The target was the intracellular proteinase inhibitor BsuPI domain-containing protein from a Euryarchaeota archaeon.

Target sequence: MLLVLPTLQGPDRVDPRRGHLVVEMDRTTYGIGELVRFSLYNGKGDAIFLACSAPWVVSRAIEGEWRWVEDHPCEGGAIPLESGATYAASWRSETQNASASLVPVEPGYYRLDVIAFPCPETWDGCRFVDLPAFFWIR

Starting antibody Fv, numbered sequentially along each chain: VH: EVQLVESGGGLIQPGGSLRLSCAASGLTVSDFKMSWVRQAPGKGLEWVSVLGVSGTTYYAGSVKGRFTISRDNSKNTLYLQMNSLRAEDTAVYYCARIAPIFYMDVWGQGTTVTVSS VL: DIQMTQSPSSLSASVGDRVTITCRASQSGFFILNWYQQKPGKAPKLLIYAADKLHSGVPSRFSGSGSGTDFTLTISSLQPEDFATYYCQQDKFWKGTTFGPGTKVDIK

A model of the two together, with the target as the first chain:
């Protein structure tokens, strides 16, 4: 059954994510109220650091600017994400109305930003990186 | 045009109360995190409080328990209720909106609060 | 809490000079660093966010750099409209924020 092993990958093959921090969405377009799944892959050679356990925000393009949609609390300290590891999360594309009931967010063009530091805070040049991903809700 | 306009400053004695208002035009206050920042005469900027879009509030230690940030969405206005005022609360008070990547990109012109006996 | 310091507290410079202002956090941490300009009698104005990104409409003579505890704002060729006080700001994202004490840039 398993006649081919992963080690048979040729030396010339390059994972396009190697050396990079990659945010991946499960889709580029979602239905109204659909669960939005995404991940951050650490393709760098060393650990990176997430700002907290849920280190991301969502905004929507309205009249030429990005407006907050999701600003949930981000508690705790930074969390290491080892080389080759993946942080996976989901956003239920809902918000509270005036009666504190959850309703789907409006259709539109959206942006998700992951808050990360691509190296230990003590290394030279280690700065916050903004890792955006864009998607539609239709 | 996007604008924030503060009002409600004035002269008050220690222990008194004031409510500051920040009226917005060209933006909806409930779409942004909103903040109060103050500046004492001849001094630098000091963060006071922030109100998140979901209603979560945070306060600087120097004002916690005395100041309350709030908004009225029907009036598109942010408020700062200031109680138990002290001389060290004397400052120009600015409101500011916070963009989704945590920077203050729109500021009002400020309103002056003077706490003196 | 993270305290911010700035150096120098003031400086005098001529039009055309290269000006460098530093901002230092009292401890290392994971925070965003922003820079603001304030002219007398006016509200602050955003210049730089996330240490090195220019806000829309800010001239390219402004640049930011740094990481960890040490950050720098540079004006490559000072212009008459750049005489102002400059503030750094650290933001721990959802929790709170602290401004530096400011650096005043005066005409020589």
């Amino acid at each position: 059954m398993l006649l081919v092993l992963p080690t048979l990958q040729g030396p010339d093959r390059v994972d396009p994510r190697r050396g990079h921090l990659v945010v991946e969405m499960d889709r580029t377009t979602y239905g109204i109220g659909e669960l939005v799944r995404f991940s951050l892959y650490n393709g760098k050679g060393d650990a990176i650091f997430l700002a907290c356990s849920a280190p991301w925000v969502v905004s929507r393009a309205i009249e030429g600017e990005w407006r907050w949609v999701e600003d949930h609390p981000c508690e705790g300290g930074a969390i290491p994400l080892e080389s080759g590891a993946t942080y996976a999360a989901s956003w239920r594309s809902e918000t509270q109305n005036a009666s504190a009931s959850l309703v789907p967010v409006e259709p539109g063009y959206y942006r998700l930003d992951v808050i990360a530091f691509p190296c230990p805070e003590t290394w030279d040049g280690c700065r916050f990186v903004d890792l955006p991903a864009f998607f539609w809700i239709r | 045009e996007v604008q924030l306009v503060e009002s409600g400053g004035g002269l008050i004695q220690p222990g008194g109360s004031l409510r500051l208002s920040c009226a917005a035009s060209g933006l909806t206050v409930s779409d942004f995190k909103m903040s109060w920042v103050r500046q004492a005469p001849g001094k630098g900027l000091e963060w006071v409080s922030v109100l998140g879009v979901s209603g979560t509030t945070y306060y600087a230690g120097s004002v916690k328990g005395r100041f309350t940030i709030s908004r009225d969405n029907s009036k598109n206005t942010l408020y700062l209720q200031m109680n138990s005022l002290r001389a060290e609360d004397t400052a120009v008070y600015y409101c500011a909106r916070i963009a989704p990547i945590f920077y203050m990109d729109v500021w009002g012109q400020g309103t002056t609060v003077t706490v003196s006996s | 809490d993270i305290q911010m310091t700035q150096s120098p507290s003031s400086l005098s410079a001529s039009v055309g000079d290269r000006v460098t202002i530093t901002c230092r956090a009292s401890q290392s941490g994971f925070f965003i660093l922003n820079w603001y300009q304030q002219k007398p009698g006016k509200a602050p104005k955003l210049l730089i966010y996330a240490a090195d990104k220019l806000h829309s409409g800010v001239p390219s003579r402004f640049s930011g750099s740094g990481s960890g505890t040490d950050f720098t704002l540079t004006i490559s060729s000072l212009q008459p409209e750049d005489f102002a006080t400059y503030y750094c700001q650290q933001d721990k994202f959802w929790k709170g924020t602290t401004f530096g004490p400011g650096t005043k840039v005066d005409i020589k």

The structures and outcomes described here were all computed, and none was measured.

## Variant 1: CDR-H3 and CDR-L1

Heavy-chain Phe102Met + light-chain Phe31Tyr was predicted to bind much more weakly than the starting design. Met102 still lay against target Trp68, but a flexible thioether may have matched the flat indole less well than a ring. Light-chain position 31 grazed the target both before and after. Neither substitution was tested alone, and both were discarded.

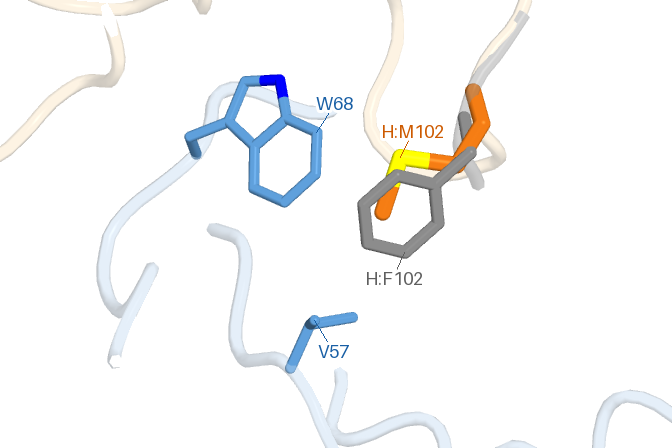
Heavy-chain Phe102Met beside target Val57 and Trp68, with the old side chain gray, the new one orange and target residues blue. Throughout, dashed lines are the polar contacts of just the one model drawn; only those that persist from model to model count as bonds in the text.

## Variant 2: CDR-H2

Heavy-chain Val53Ile gave a predicted gain and became the running best. Valine had rested on target Trp68 and Asp71. Isoleucine kept both and reached target Val69, although its backbone hydrogen bond to Asp71 dropped out. Heavy-chain Lys33 also settled against Asp71. The extra carbon probably filled spare room while preserving the branched shape.

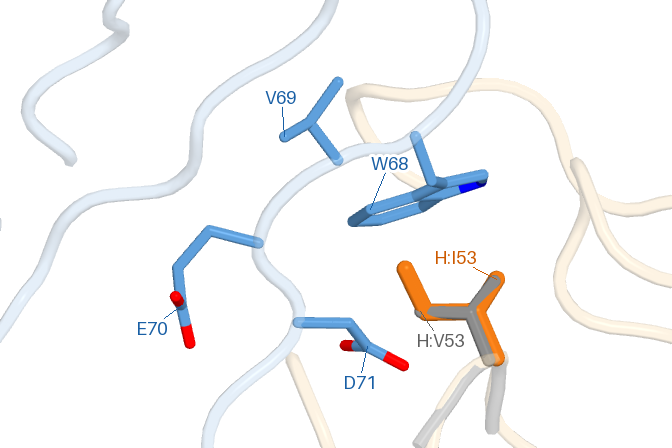
Heavy-chain Val53Ile with target Trp68, Val69, Glu70 and Asp71.

## Variant 3: CDR-H1 and CDR-H2

Heavy-chain Phe32Leu + Ile53Trp was expected to reduce affinity sharply and was dropped. Phe32 had covered target Arg67 and Trp68, whereas leucine only brushed Trp68. Trp53 reached target Glu70 and Thr95 but left Trp68. Heavy-chain Asp31 also lost its salt bridge to Arg67 and its backbone hydrogen bond to Trp68, suggesting that the hold on this target strand had loosened.

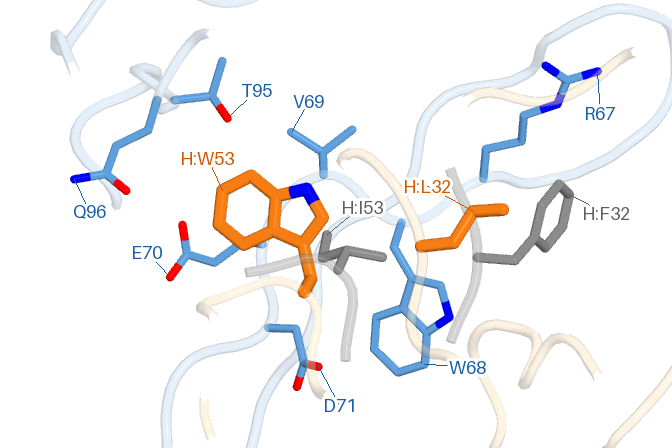
Heavy-chain Phe32Leu + Ile53Trp with target Arg67 through Asp71, Thr95 and Gln96.

## Variant 4: CDR-H1 and CDR-L1

Heavy-chain Val29Leu + Lys33Pro + light-chain Phe30Leu brought a large predicted loss, leaving the running best unchanged. Position 29 had no lasting target contact either way. Pro33 kept target Trp68 but lost Asp71, and it removed a positive charge beside that acid. Light-chain Leu30 retained most of the ring's neighbors, apart from target Pro120. The missing charge, proline's backbone constraint or the smaller light-chain residue could each have contributed.

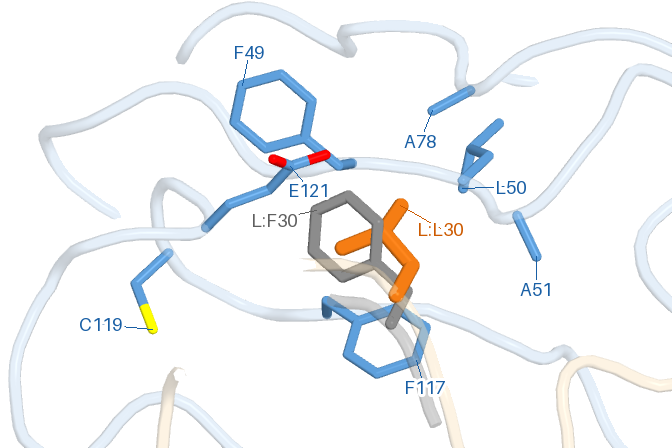
Light-chain Phe30Leu among target Phe49, Ala78, Phe117 and Glu121.

## Variant 5: CDR-H2 and CDR-H3

With heavy-chain Thr56Arg + Ile101Leu, the antibody was predicted to bind more tightly, and both joined Ile53 in the running best. Thr56 had made no consistent contact, but the longer arginine reached target Pro73. Leu101 stayed on target Asp113 and exchanged Phe128 for Asp130, while heavy-chain Phe102 picked up target Val57. The gain may have come from arginine's reach into an acidic loop, a better-seated CDR-H3, or both.

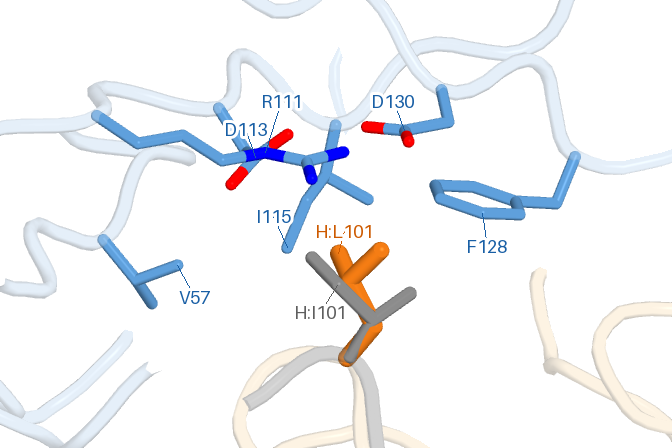
Heavy-chain Ile101Leu near target Val57, Asp113, Phe128 and Asp130.

## Variant 6: CDR-H2, CDR-H3 and CDR-L3

Heavy-chain Gly52Ala + Phe102Leu + light-chain Phe93Ile was predicted to bind far more weakly and was set aside. Position 52 remained at the fringe of target Asp71. Leu102 held target Trp68 but lost Val57. Light-chain Phe93 had spanned target Ile115, Phe117 and Phe128, whereas isoleucine met only Phe117 and Ala51. Two smaller aliphatic side chains probably covered this hydrophobic surface less well than the rings had.

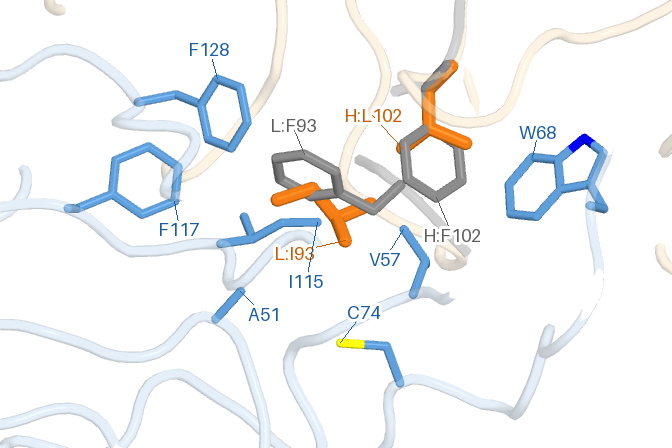
Light-chain Phe93Ile + heavy-chain Phe102Leu with target Val57, Trp68, Ile115, Phe117 and Phe128.

## Variant 7: CDR-H2, CDR-L1 and CDR-L2

Heavy-chain Ile53Val + light-chain Phe30Tyr + Asp52Lys was expected to reduce affinity and was not kept. Returning to valine undid the earlier favorable substitution and gave up target Val69. Light-chain Asp52 had formed a salt bridge with target Arg127, so lysine put two positive charges together. Tyr30 added hydrogen bonds to target Glu121, apparently too little to compensate.

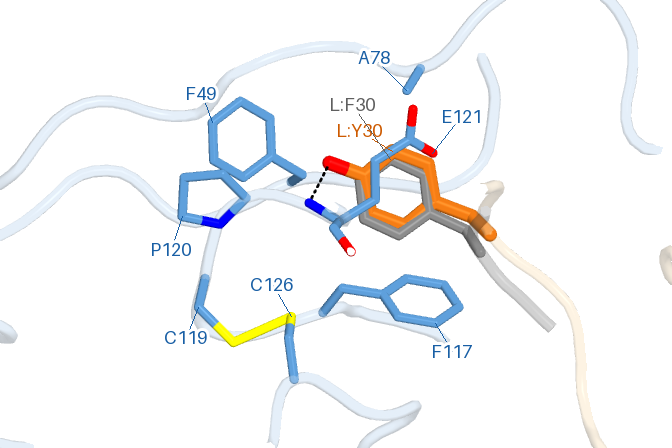
Light-chain Phe30Tyr with target Phe49, Phe117, Pro120 and Glu121.

## Variant 8: CDR-H3 and CDR-L3

For heavy-chain Leu101Phe + light-chain Phe93Lys, the predicted loss was large, and the running best stood. Phe101 added target Arg111 to the contacts leucine had made. Lys93 kept target Ile115 but lost Phe117 and Phe128, and neighboring light-chain Trp94 came away from target Pro55 and Ile115. A charged side chain on a hydrophobic patch was a plausible cause, though its effect was not isolated.

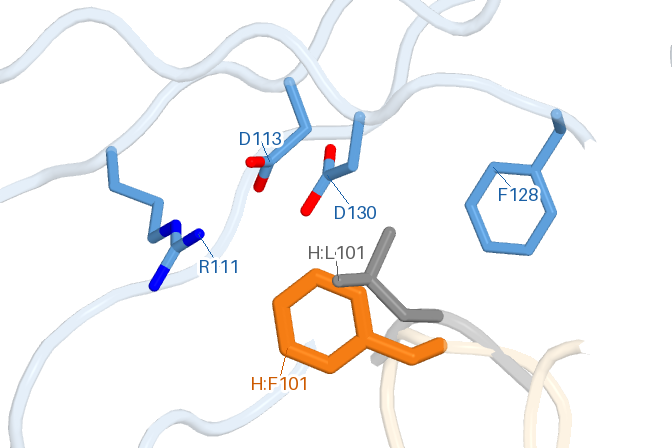
Heavy-chain Leu101Phe with target Arg111, Asp113, Phe128 and Asp130.

## Variant 9: CDR-H3

Heavy-chain Leu101Tyr alone was predicted to bind more weakly, so leucine stayed. Tyrosine formed hydrogen bonds to target Arg111 and Asp130 but left Asp113. Heavy-chain Phe102 lost target Val57, and light-chain Trp94 lost target Pro55. Polar groups must shed water to bond with each other, and the new bonds may not have repaid the lost packing.

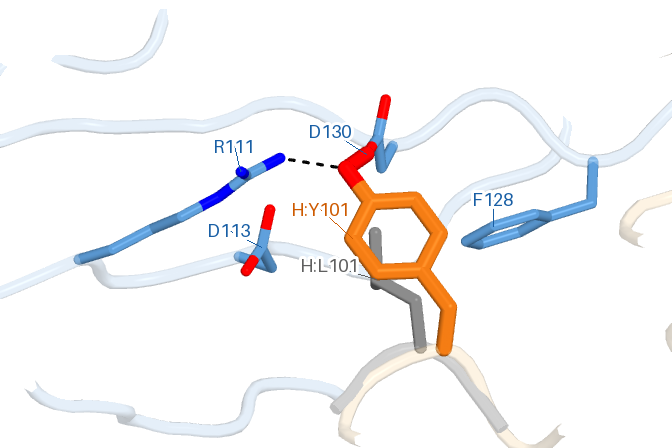
Heavy-chain Leu101Tyr with target Arg111, Asp113, Phe128 and Asp130.

## Variant 10: CDR-H3 and CDR-L3

Heavy-chain Leu101Ser + light-chain Trp94Tyr + Lys95Phe produced a predicted loss and was discarded. The short serine no longer reached target Asp113 or Asp130. Trp94 had nestled against target Pro55, Val57, Cys74 and Ile115, with hydrogen bonds to Asp71 and the His72 backbone, but tyrosine kept only Cys74. Phe95 could not replace lysine's hydrogen bond to the target Gly76 backbone. All three positions lost contacts, so the cost could not be apportioned.

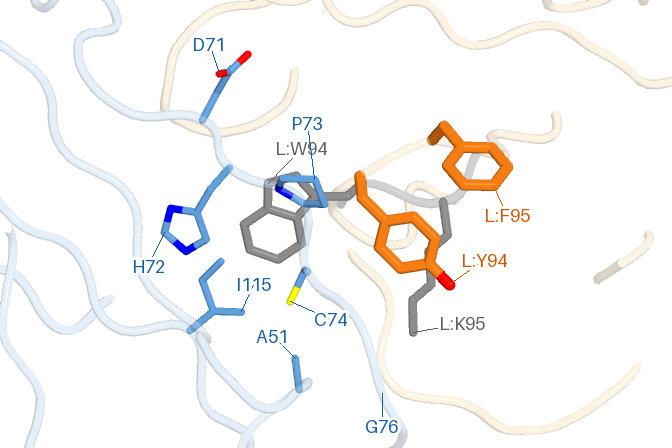
Light-chain Trp94Tyr + Lys95Phe with target Asp71, His72, Cys74, Gly76 and Ile115.

## Variant 11: CDR-H1, CDR-L1 and CDR-L3

Heavy-chain Asp31Arg + light-chain Phe31Met + Phe93Leu was expected to reduce affinity greatly and was dropped. The charge reversal removed the salt bridge to target Arg67, and Arg31 paired with target Glu70 instead. Met31 remained marginal, while Leu93 held only target Phe117. The antibody shifted on the target, with heavy-chain Lys33 and Ile53 leaving Trp68. The new salt bridges, including one from heavy-chain Arg56 to target Glu75, apparently could not replace the original fit.

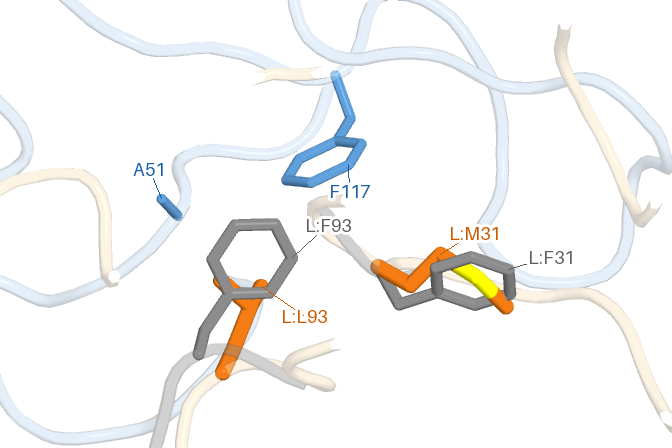
Light-chain Phe31Met + Phe93Leu near target Ala51 and Phe117, with the old binder laid onto the new pose.

## Variant 12: CDR-H3

Heavy-chain Ala99Ser + Leu101Tyr was predicted to bind more weakly than the running best, which was retained. Position 99 only skimmed target Trp68 as either residue. Tyr101 this time hydrogen-bonded to target Trp66 and Arg111, again leaving Asp113. The outcome resembled that of tyrosine alone, suggesting that serine changed little.

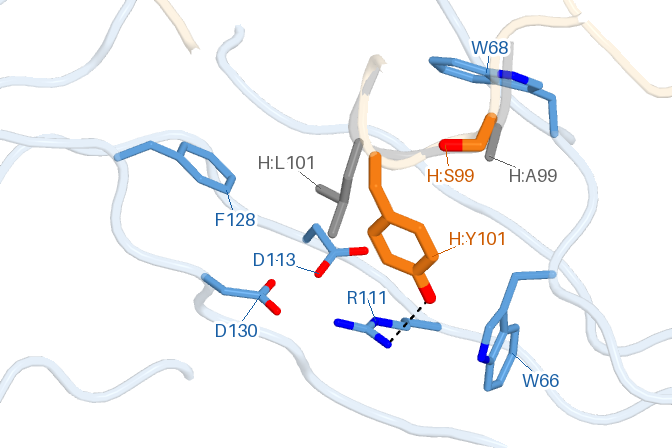
Heavy-chain Ala99Ser + Leu101Tyr with target Trp66, Trp68, Arg111 and Asp113.

## Variant 13: CDR-H3

Heavy-chain Pro100Met + Leu101Tyr led to a large predicted loss and was not carried forward. Proline had fitted against target Ser59, Trp66, Arg67 and Trp68, whereas methionine met only Trp68 and Arg111. Tyr101 bonded to target Arg111 and Asp130, and heavy-chain Asp31 and Phe32 lost their contacts with Trp68. Because tyrosine alone had cost less, removing the compact, rigid proline probably caused the additional loss.

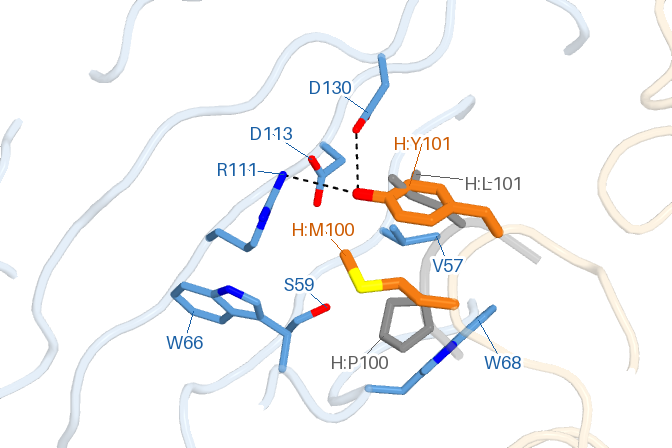
Heavy-chain Pro100Met + Leu101Tyr with target Ser59, Trp66, Trp68, Arg111 and Asp130.

## Variant 14: CDR-H1 and CDR-H2

Heavy-chain Val29Leu + Lys33Arg + Ser54Lys was expected to enhance affinity and became the running best. Leu29, like valine, made no lasting target contact. Arg33 preserved lysine's packing on target Trp68 and its salt bridge to Asp71. Lys54 formed a salt bridge with target Glu70, where serine had lacked a partner. That pairing was a plausible source of the gain, but it was not isolated, and the light chain also gained contacts with target Ala51, Cys52 and Arg127.

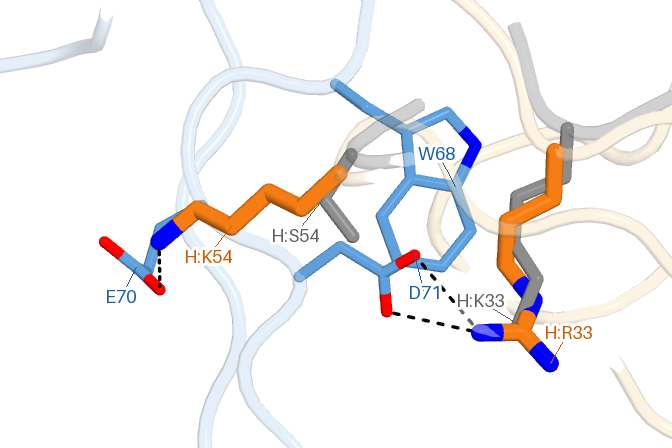
Heavy-chain Lys33Arg + Ser54Lys with target Trp68, Glu70 and Asp71.

## What the predictions favored

Variant 14 was the best overall, with a confidently modelled interface, and was predicted to bind much more tightly than the starting design. It carried heavy-chain Val29Leu + Lys33Arg + Val53Ile + Ser54Lys + Thr56Arg + Ile101Leu and an unchanged light chain.

Final sequence: VH: EVQLVESGGGLIQPGGSLRLSCAASGLTLSDFRMSWVRQAPGKGLEWVSVLGIKGRTYYAGSVKGRFTISRDNSKNTLYLQMNSLRAEDTAVYYCARIAPLFYMDVWGQGTTVTVSS VL: DIQMTQSPSSLSASVGDRVTITCRASQSGFFILNWYQQKPGKAPKLLIYAADKLHSGVPSRFSGSGSGTDFTLTISSLQPEDFATYYCQQDKFWKGTTFGPGTKVDIK

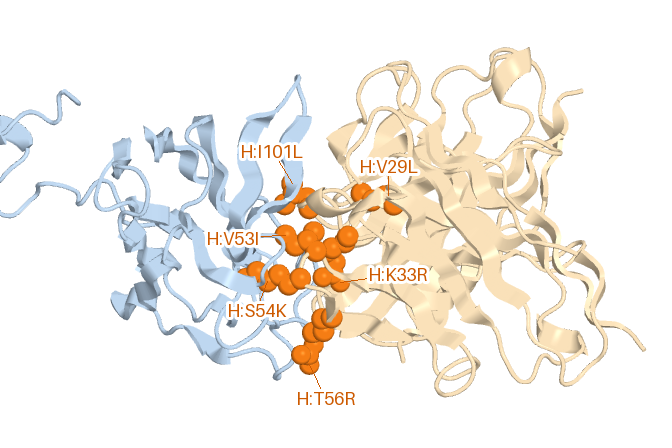
The final complex, with the target pale blue, the binder pale orange and side chains that differ from the start as orange spheres.

The predictions favored close packing around target Trp68, supplied by heavy-chain aromatics at 32 and 102, isoleucine at 53 and proline at 100. At heavy-chain 101, leucine was preferred to tyrosine. The target's hydrophobic surface around Ile115, Phe117 and Phe128 appeared best served by light-chain Phe30, Phe93 and Trp94, although the evidence for all these rings came from combined substitutions.

Around this core, the favored design matched charges. Heavy-chain Arg33, Lys54 and Arg56 faced target Asp71, Glu70 and Glu75, while heavy-chain Asp31 and light-chain Asp52 paired with target Arg67 and Arg127. The predictions argued against reversing those two acids, shrinking or charging the central aromatics, replacing heavy-chain Pro100, and trading established packing for extra hydrogen bonds.